Student: How does a small helical binder hold on to a site where greasy strand residues lie among charged side chains and exposed backbone? The target is the C-terminal domain of TonB from Moheibacter sediminis, and the binder has 70 residues.

Target: MIIYTIRQIQSNSDTQNEKPIIYTAIEKEAVFKGGDSKLNQYISQHLNIPESAHNFSGKVIVNFVVNEDGSVSNIEIKQTIPIELKNEIEKLFKNMPNWTPAKSEGKNVKMRKIFPVLFSGNE

Starting binder: NKKEREMIIKILNKIAFIIHKALVILYEQFIEAQKNGDKKAVSILDKQIDIVKEILDKVREEIERLEAMQ

Here is the predicted structure of the unmutated complex.
């Protein structure tokens, strides 16, 4: 296994000129059960597109965390999009079934994920 | 054999995570280009994201295929 960098929690000894690079050794990524294909299917089936956004098109980049128990938290959209659409996307991600969590050193770990949700609009 | 498959799966998982981190950077650049109104950069980054995502998808599919053989 390749160790990318050593992650070190900040302490008094950590102030000595060689700041640790934040690094998580991931042996397996967090996965929506059935993979991205099933995730796209889930989104298509459960996302309510509000009237105010029916013409919206583009990629919406959803940032989130998959926790050790597979739950999704820390849902963030940094782009400016219609507020009702943002609320619906956040609700959908919050209510997702549990993912298979990421693993590192044989243990479940938190993993930050980014996923693009694609909108083609009603044109 | 099984040991070789397990080694390949470990290598592919490392590659997938490296590509994932690169994709995070591309998404951040895409969002920044959108904020700046840089339509040419948005178009270029959109295509780059598609290519990198396709590669990542293929790596993840191969991991799943090998894991199903276990």

Tutor: It has to cover the nonpolar surface while finding partners for the polar groups nearby. Every structure and outcome here is computed, and none has been checked by experiment. The binder's first helix lies against target residues including Ile26, Ile61, Met111 and Ile114, while its second forms salt bridges with target Lys28, Glu29, Asp36 and Lys59. Each candidate is compared with the baseline, the best design so far.

Student: What does His20Met do to the starting binder?

Tutor: It is predicted to bind worse. His20, in the first helix, rests on target Met111 and hydrogen-bonds to the backbone of target Arg112. Methionine keeps neither contact and only grazes target Tyr4. Its side chain has no hydrogen-bond donor, which probably matters beside that backbone.

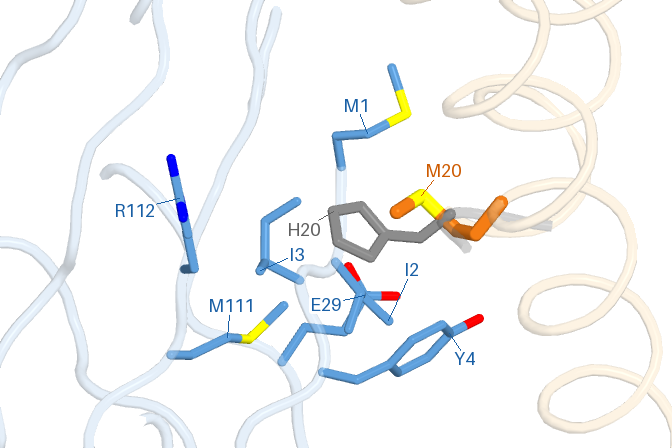
His20Met is shown near target Met111 and Arg112, with the old side chain gray, the new one orange and target residues blue. Each close-up shows one of several predicted models, with close polar atoms joined by dashes; only those that persist from model to model count as bonds in the text.

Student: How about Lys21Glu + Gln34Val + Arg60Gln?

Tutor: That is a large predicted loss. Valine gives up Gln34's hydrogen bond to target Gln79. In the second helix, Gln60 trades arginine's salt bridges with target Glu29 and Asp36 for a hydrogen bond to Glu29. Position 21 hardly reaches the target either way. Weaker polar pairing is a plausible cause, though the edits cannot be separated.

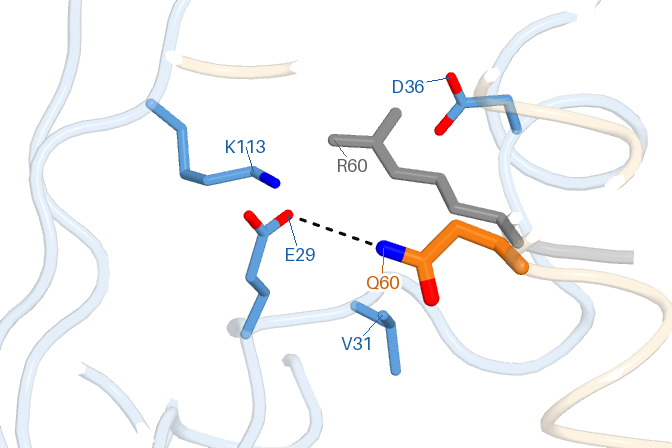
Arg60Gln is shown with target Glu29, Val31, Asp36 and Lys113.

Student: And Phe17Gly alone?

Tutor: Predicted binding is reduced. Phe17, in the first helix, nestles against target Tyr4, Ile26 and Met111. Glycine leaves that patch uncovered, and binder His20 also loses its packing with Met111. The likely cost is less buried nonpolar surface, and glycine tends to loosen helices too.

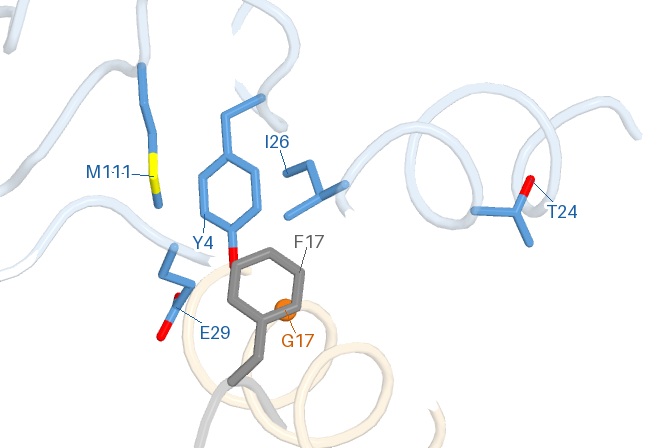
Phe17Gly is shown with target Tyr4, Ile26, Glu29 and Met111.

Student: What happens with Gln34Arg?

Tutor: It is predicted to destabilize the complex greatly. The hydrogen bond to target Gln79 disappears, and arginine merely brushes that residue and target Lys59. Arginine can donate hydrogen bonds, but its length and its positive charge near a lysine may suit this spot poorly.

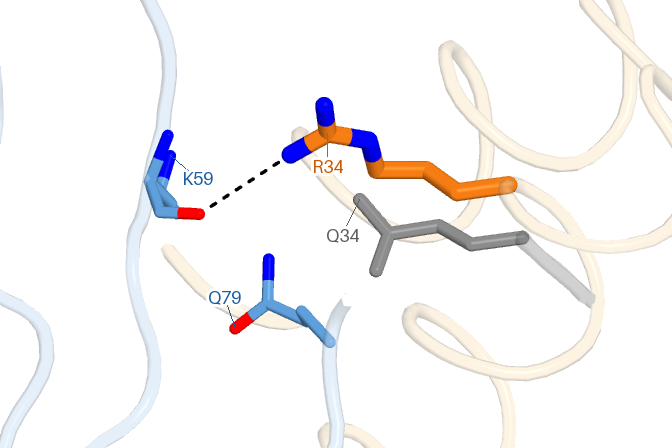
Gln34Arg is shown beside target Lys59 and Gln79.

Student: Next is Phe17Val + Tyr27Trp + Lys53Tyr.

Tutor: The combination is predicted to be deleterious. Val17 touches target Ile26 and Glu29 but misses Tyr4 and Met111. Trp27 keeps tyrosine's contacts with target Ile61, Ile114 and Pro116 and adds Lys59. Tyr53, in the second helix, replaces a salt bridge to target Asp36 with a hydrogen bond and leans on Pro116. The binder shifts, separating its Phe30 from target Lys59 and its Gln34 from target Gln79. The bulkier rings may gain local contacts at the expense of the overall fit.

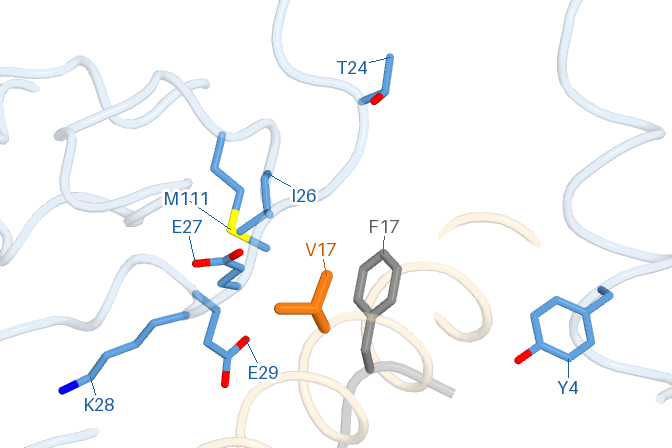
Phe17Val is shown with target Tyr4, Ile26, Glu29 and Met111.

Student: What of Lys21Asn + Phe30Ser + Glu67Asp?

Tutor: Predicted binding is sharply reduced. Ser30 loses phenylalanine's packing on target Lys59, the shorter Asp67 loses the salt bridge to target Lys28, and Asn21 makes no lasting contact. The binder moves, also breaking its links from Gln34, Asp46 and Lys53 to target Gln79, Lys59 and Asp36, respectively. Shortening side chains at both ends of the interface probably unsettles everything between.

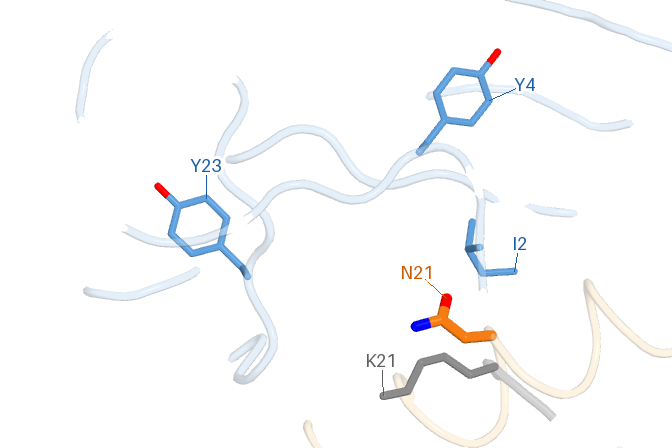
Lys21Asn is shown near target Ile2, Tyr4 and Tyr23.

Student: How does Phe17Tyr fare?

Tutor: It is predicted to be neutral. The ring still covers target Ile26 and Met111, and its hydroxyl bonds to the backbone of target Tyr23, but packing on target Tyr4 is gone. Those changes may roughly cancel. The baseline remains the starting binder.

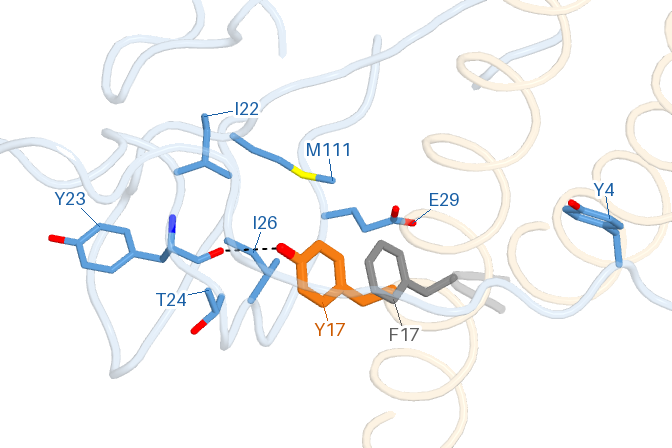
Phe17Tyr is shown with target Tyr4, Tyr23, Ile26 and Met111.

Student: And Ile31Arg?

Tutor: It is predicted to bind far worse, and the model cannot place the binder reliably, so the new contacts are unknown. Ile31, in the first helix, fits against target Ile61, Lys78 and Gln79. Arginine would presumably push a positive charge onto a nonpolar residue and next to a lysine.

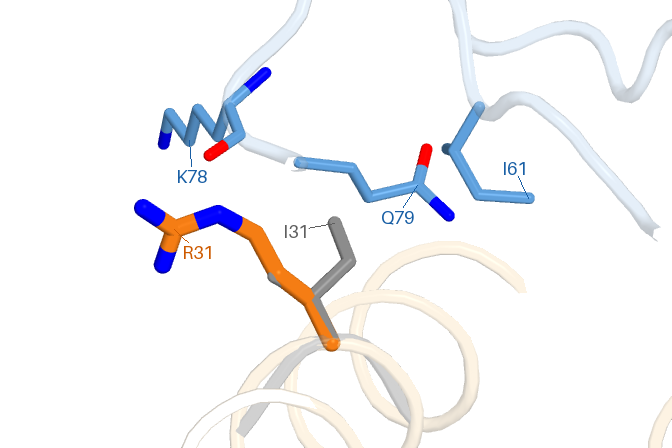
Ile31Arg, overlaid on the baseline's pose, is shown with target Ile61, Lys78 and Gln79.

Student: What about Val24Ile + Phe30Tyr + Glu67Pro?

Tutor: This candidate gives a predicted loss. Ile24 still meets target Ile114, and Tyr30 keeps its contact with target Lys59 while adding a hydrogen bond to that residue's backbone. Pro67 drops the salt bridge to target Lys28 and may distort the end of the second helix. The binder repositions, and its Phe17 leaves target Ile26 and Met111. Proline is a suspect, but nothing isolates it.

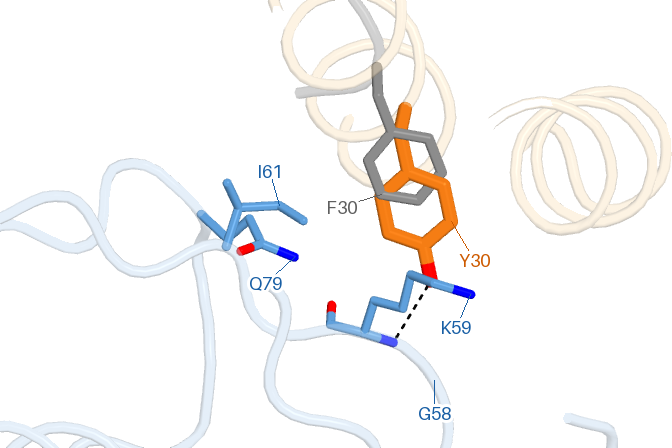
Phe30Tyr is shown with target Gly58, Lys59, Ile61 and Gln79.

Student: What about Phe17Leu + His20Arg + Lys21Asp?

Tutor: This candidate gives a predicted gain and becomes the baseline. Leu17 sits on target Ile26 and Glu29, giving up Tyr4 and Met111. Arg20 preserves the hydrogen bond to the backbone of target Arg112, though not histidine's packing on Met111. Asp21 only skims the target's N-terminus, and binder Ile49 now touches target Lys59. Leucine may supply enough nonpolar cover while arginine satisfies the backbone, but the gain belongs to all three edits together.

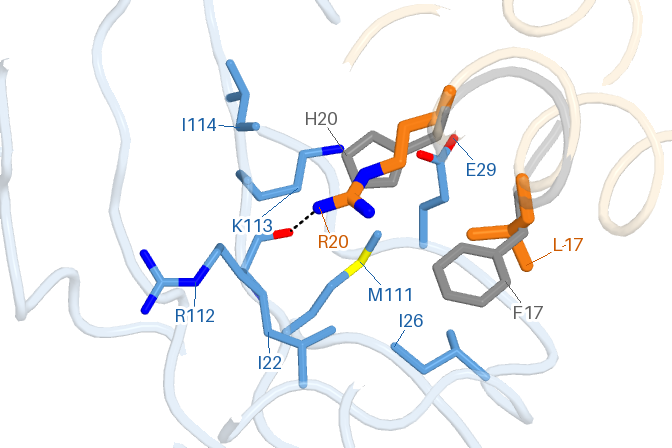
Phe17Leu and His20Arg are shown with target Ile26, Glu29, Met111 and Arg112.

Student: On that baseline, what does Gln34Glu do?

Tutor: Predicted binding is essentially unchanged, so the edit is not kept. Glutamate has nearly glutamine's shape and still hydrogen-bonds to target Gln79. Reach and the ability to accept that bond seem more important here than neutrality.

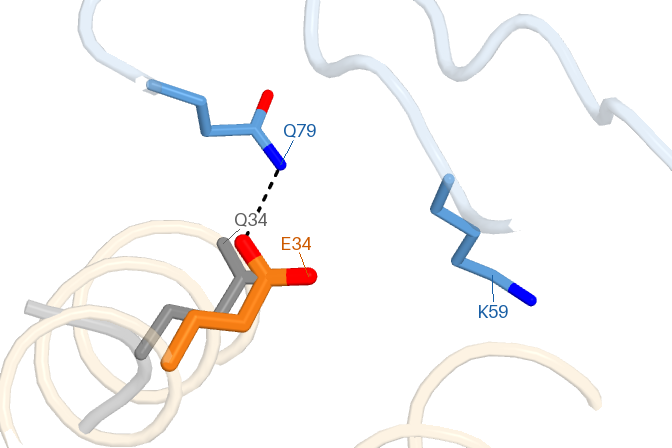
Gln34Glu is shown beside target Lys59 and Gln79.

Student: And Ile18Phe + Ala22Leu + Arg60Lys?

Tutor: They are predicted to be strongly deleterious. Positions 18 and 22, in the first helix, have no regular contact with the target before or after, and Lys60 retains both salt bridges, to target Glu29 and Asp36. Binder Leu17 slips off target Glu29, but the contacts do not explain so large a drop.

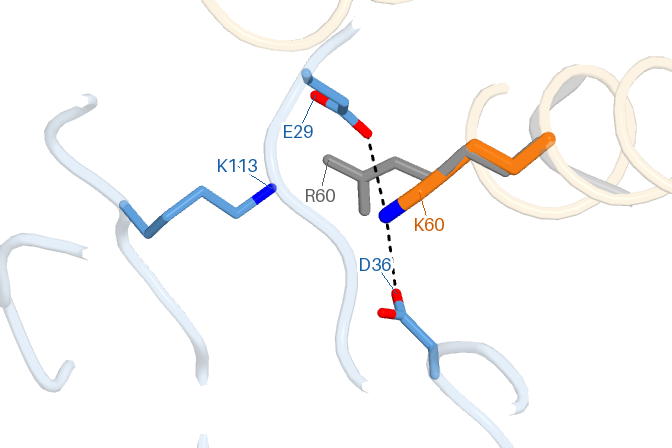
Arg60Lys is shown with target Glu29, Asp36 and Lys113.

Student: How does Ala16Val + Asp21Ala + Asp50Ala turn out?

Tutor: It is predicted to destabilize the complex. Val16 gains packing on target Glu29, Ala21 loses its faint contacts, and Ala50 forfeits a second-helix salt bridge to target Lys59. The binder shifts, and its Arg20 leaves the backbone of target Arg112 to pair with Glu29, close to the positive target Lys113. The new contacts apparently fail to repay the lost ones.

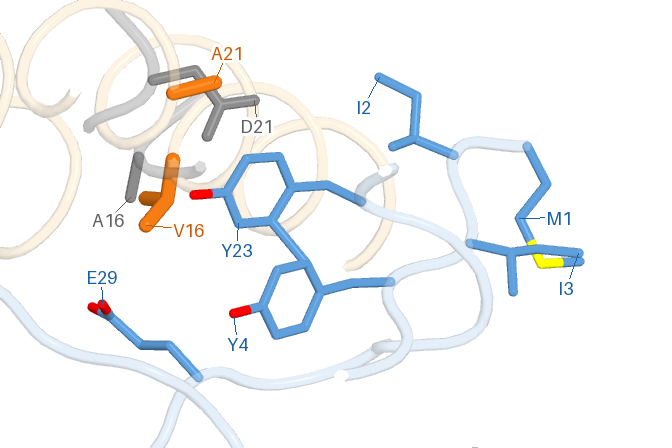
Asp21Ala and Ala16Val are shown with target Met1, Ile2, Tyr4 and Glu29.

Student: What comes of Leu17Phe + Arg20Phe + Gln34Phe?

Tutor: A large predicted loss. Phe17 reaches target Met111 again, alongside Ile26 and Glu29. Phe20 scarcely meets target Arg112 and Ile114, and Phe34 lies against target Gln79. Neither ring can make the hydrogen bond its predecessor made. That fits the earlier losses with methionine at 20 and valine at 34, suggesting that both positions need polar partners for the target.

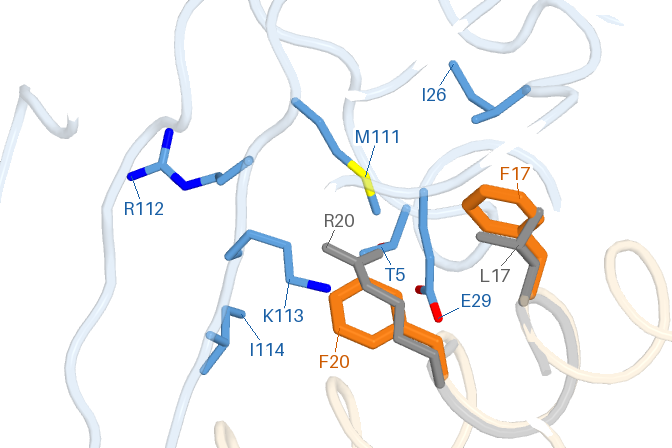
Leu17Phe and Arg20Phe are shown with target Ile26, Met111, Arg112 and Ile114.

Student: What does Ala22Met do by itself?

Tutor: It is predicted to be neutral, and the baseline stands. Neither residue holds any contact with the target. Position 22 evidently has room for a longer side chain, although that does not tell us how branched leucine would behave alone.

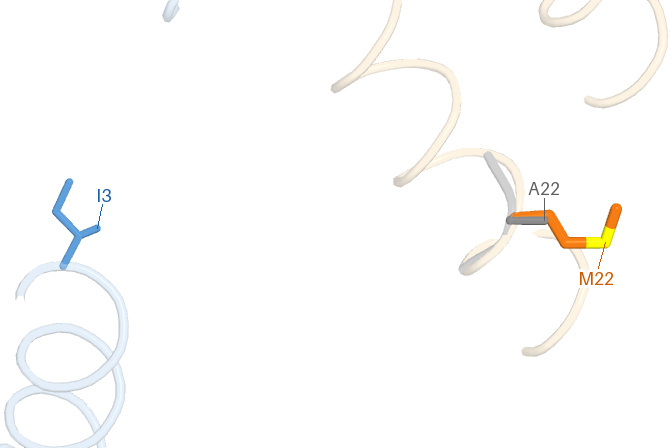
Ala22Met is shown with target Ile3.

Student: And Leu56His?

Tutor: Predicted binding is improved, and the edit is carried forward. Leu56, in the second helix, has no stable target contact, whereas histidine hydrogen-bonds to target Glu29. Binder Phe30 gains packing on target Ile61, and binder Lys53 on target Phe115. Binder Arg60 loses its salt bridge to target Asp36 but also moves clear of the like-charged target Lys113. The new bond and these adjustments probably share the credit.

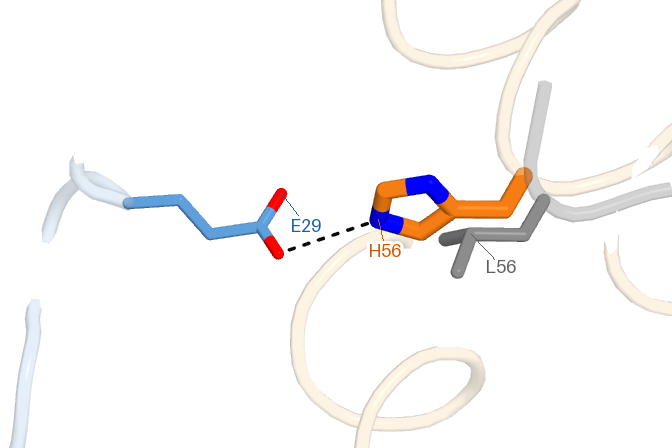
Leu56His is shown with target Glu29.

Student: Which design is best overall?

Tutor: The one carrying Phe17Leu + His20Arg + Lys21Asp + Leu56His. It is predicted to bind far better than the starting binder, and its interface is modelled with confidence.

Final binder: NKKEREMIIKILNKIALIIRDALVILYEQFIEAQKNGDKKAVSILDKQIDIVKEIHDKVREEIERLEAMQ

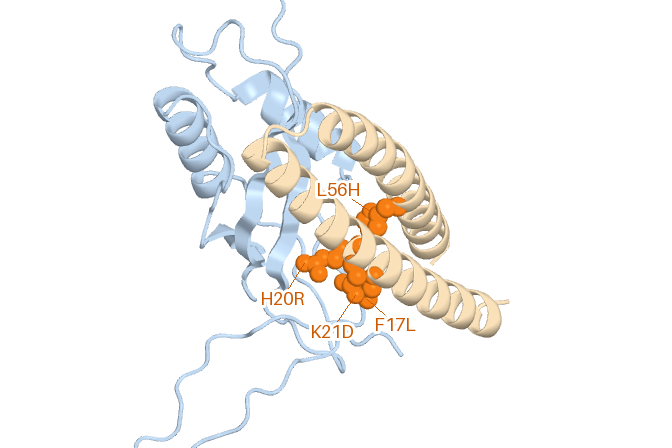
The whole final complex is shown with the target pale blue, the binder pale orange and side chains that differ from the start as orange spheres.

Student: So what does this target want from a binder?

Tutor: The predictions favor a nonpolar stripe on the first helix, secured by hydrogen bonds. Binder position 17 needs enough bulk to cover target Ile26, as leucine, phenylalanine and tyrosine provide. Binder Val24, Tyr27, Phe30 and Ile31 cover the surface around target Ile61, Ile114 and Pro116. Position 20 suits a donor, histidine or arginine, for the backbone of target Arg112, and position 34 suits glutamine or glutamate for target Gln79.

On the second helix, they favor histidine at 56 for target Glu29. The best design also keeps complementary charges, with binder Asp46 and Asp50 meeting target Lys59, and binder Lys53, Arg60 and Glu67 meeting target Asp36, Glu29 and Lys28. Evidence for those pairs is weaker, because they are never edited singly.

The predictions argue against arginine at 31 or 34, glycine at 17, nonpolar residues at 20 or 34, and combinations that add local contacts while pulling the binder off its established ones.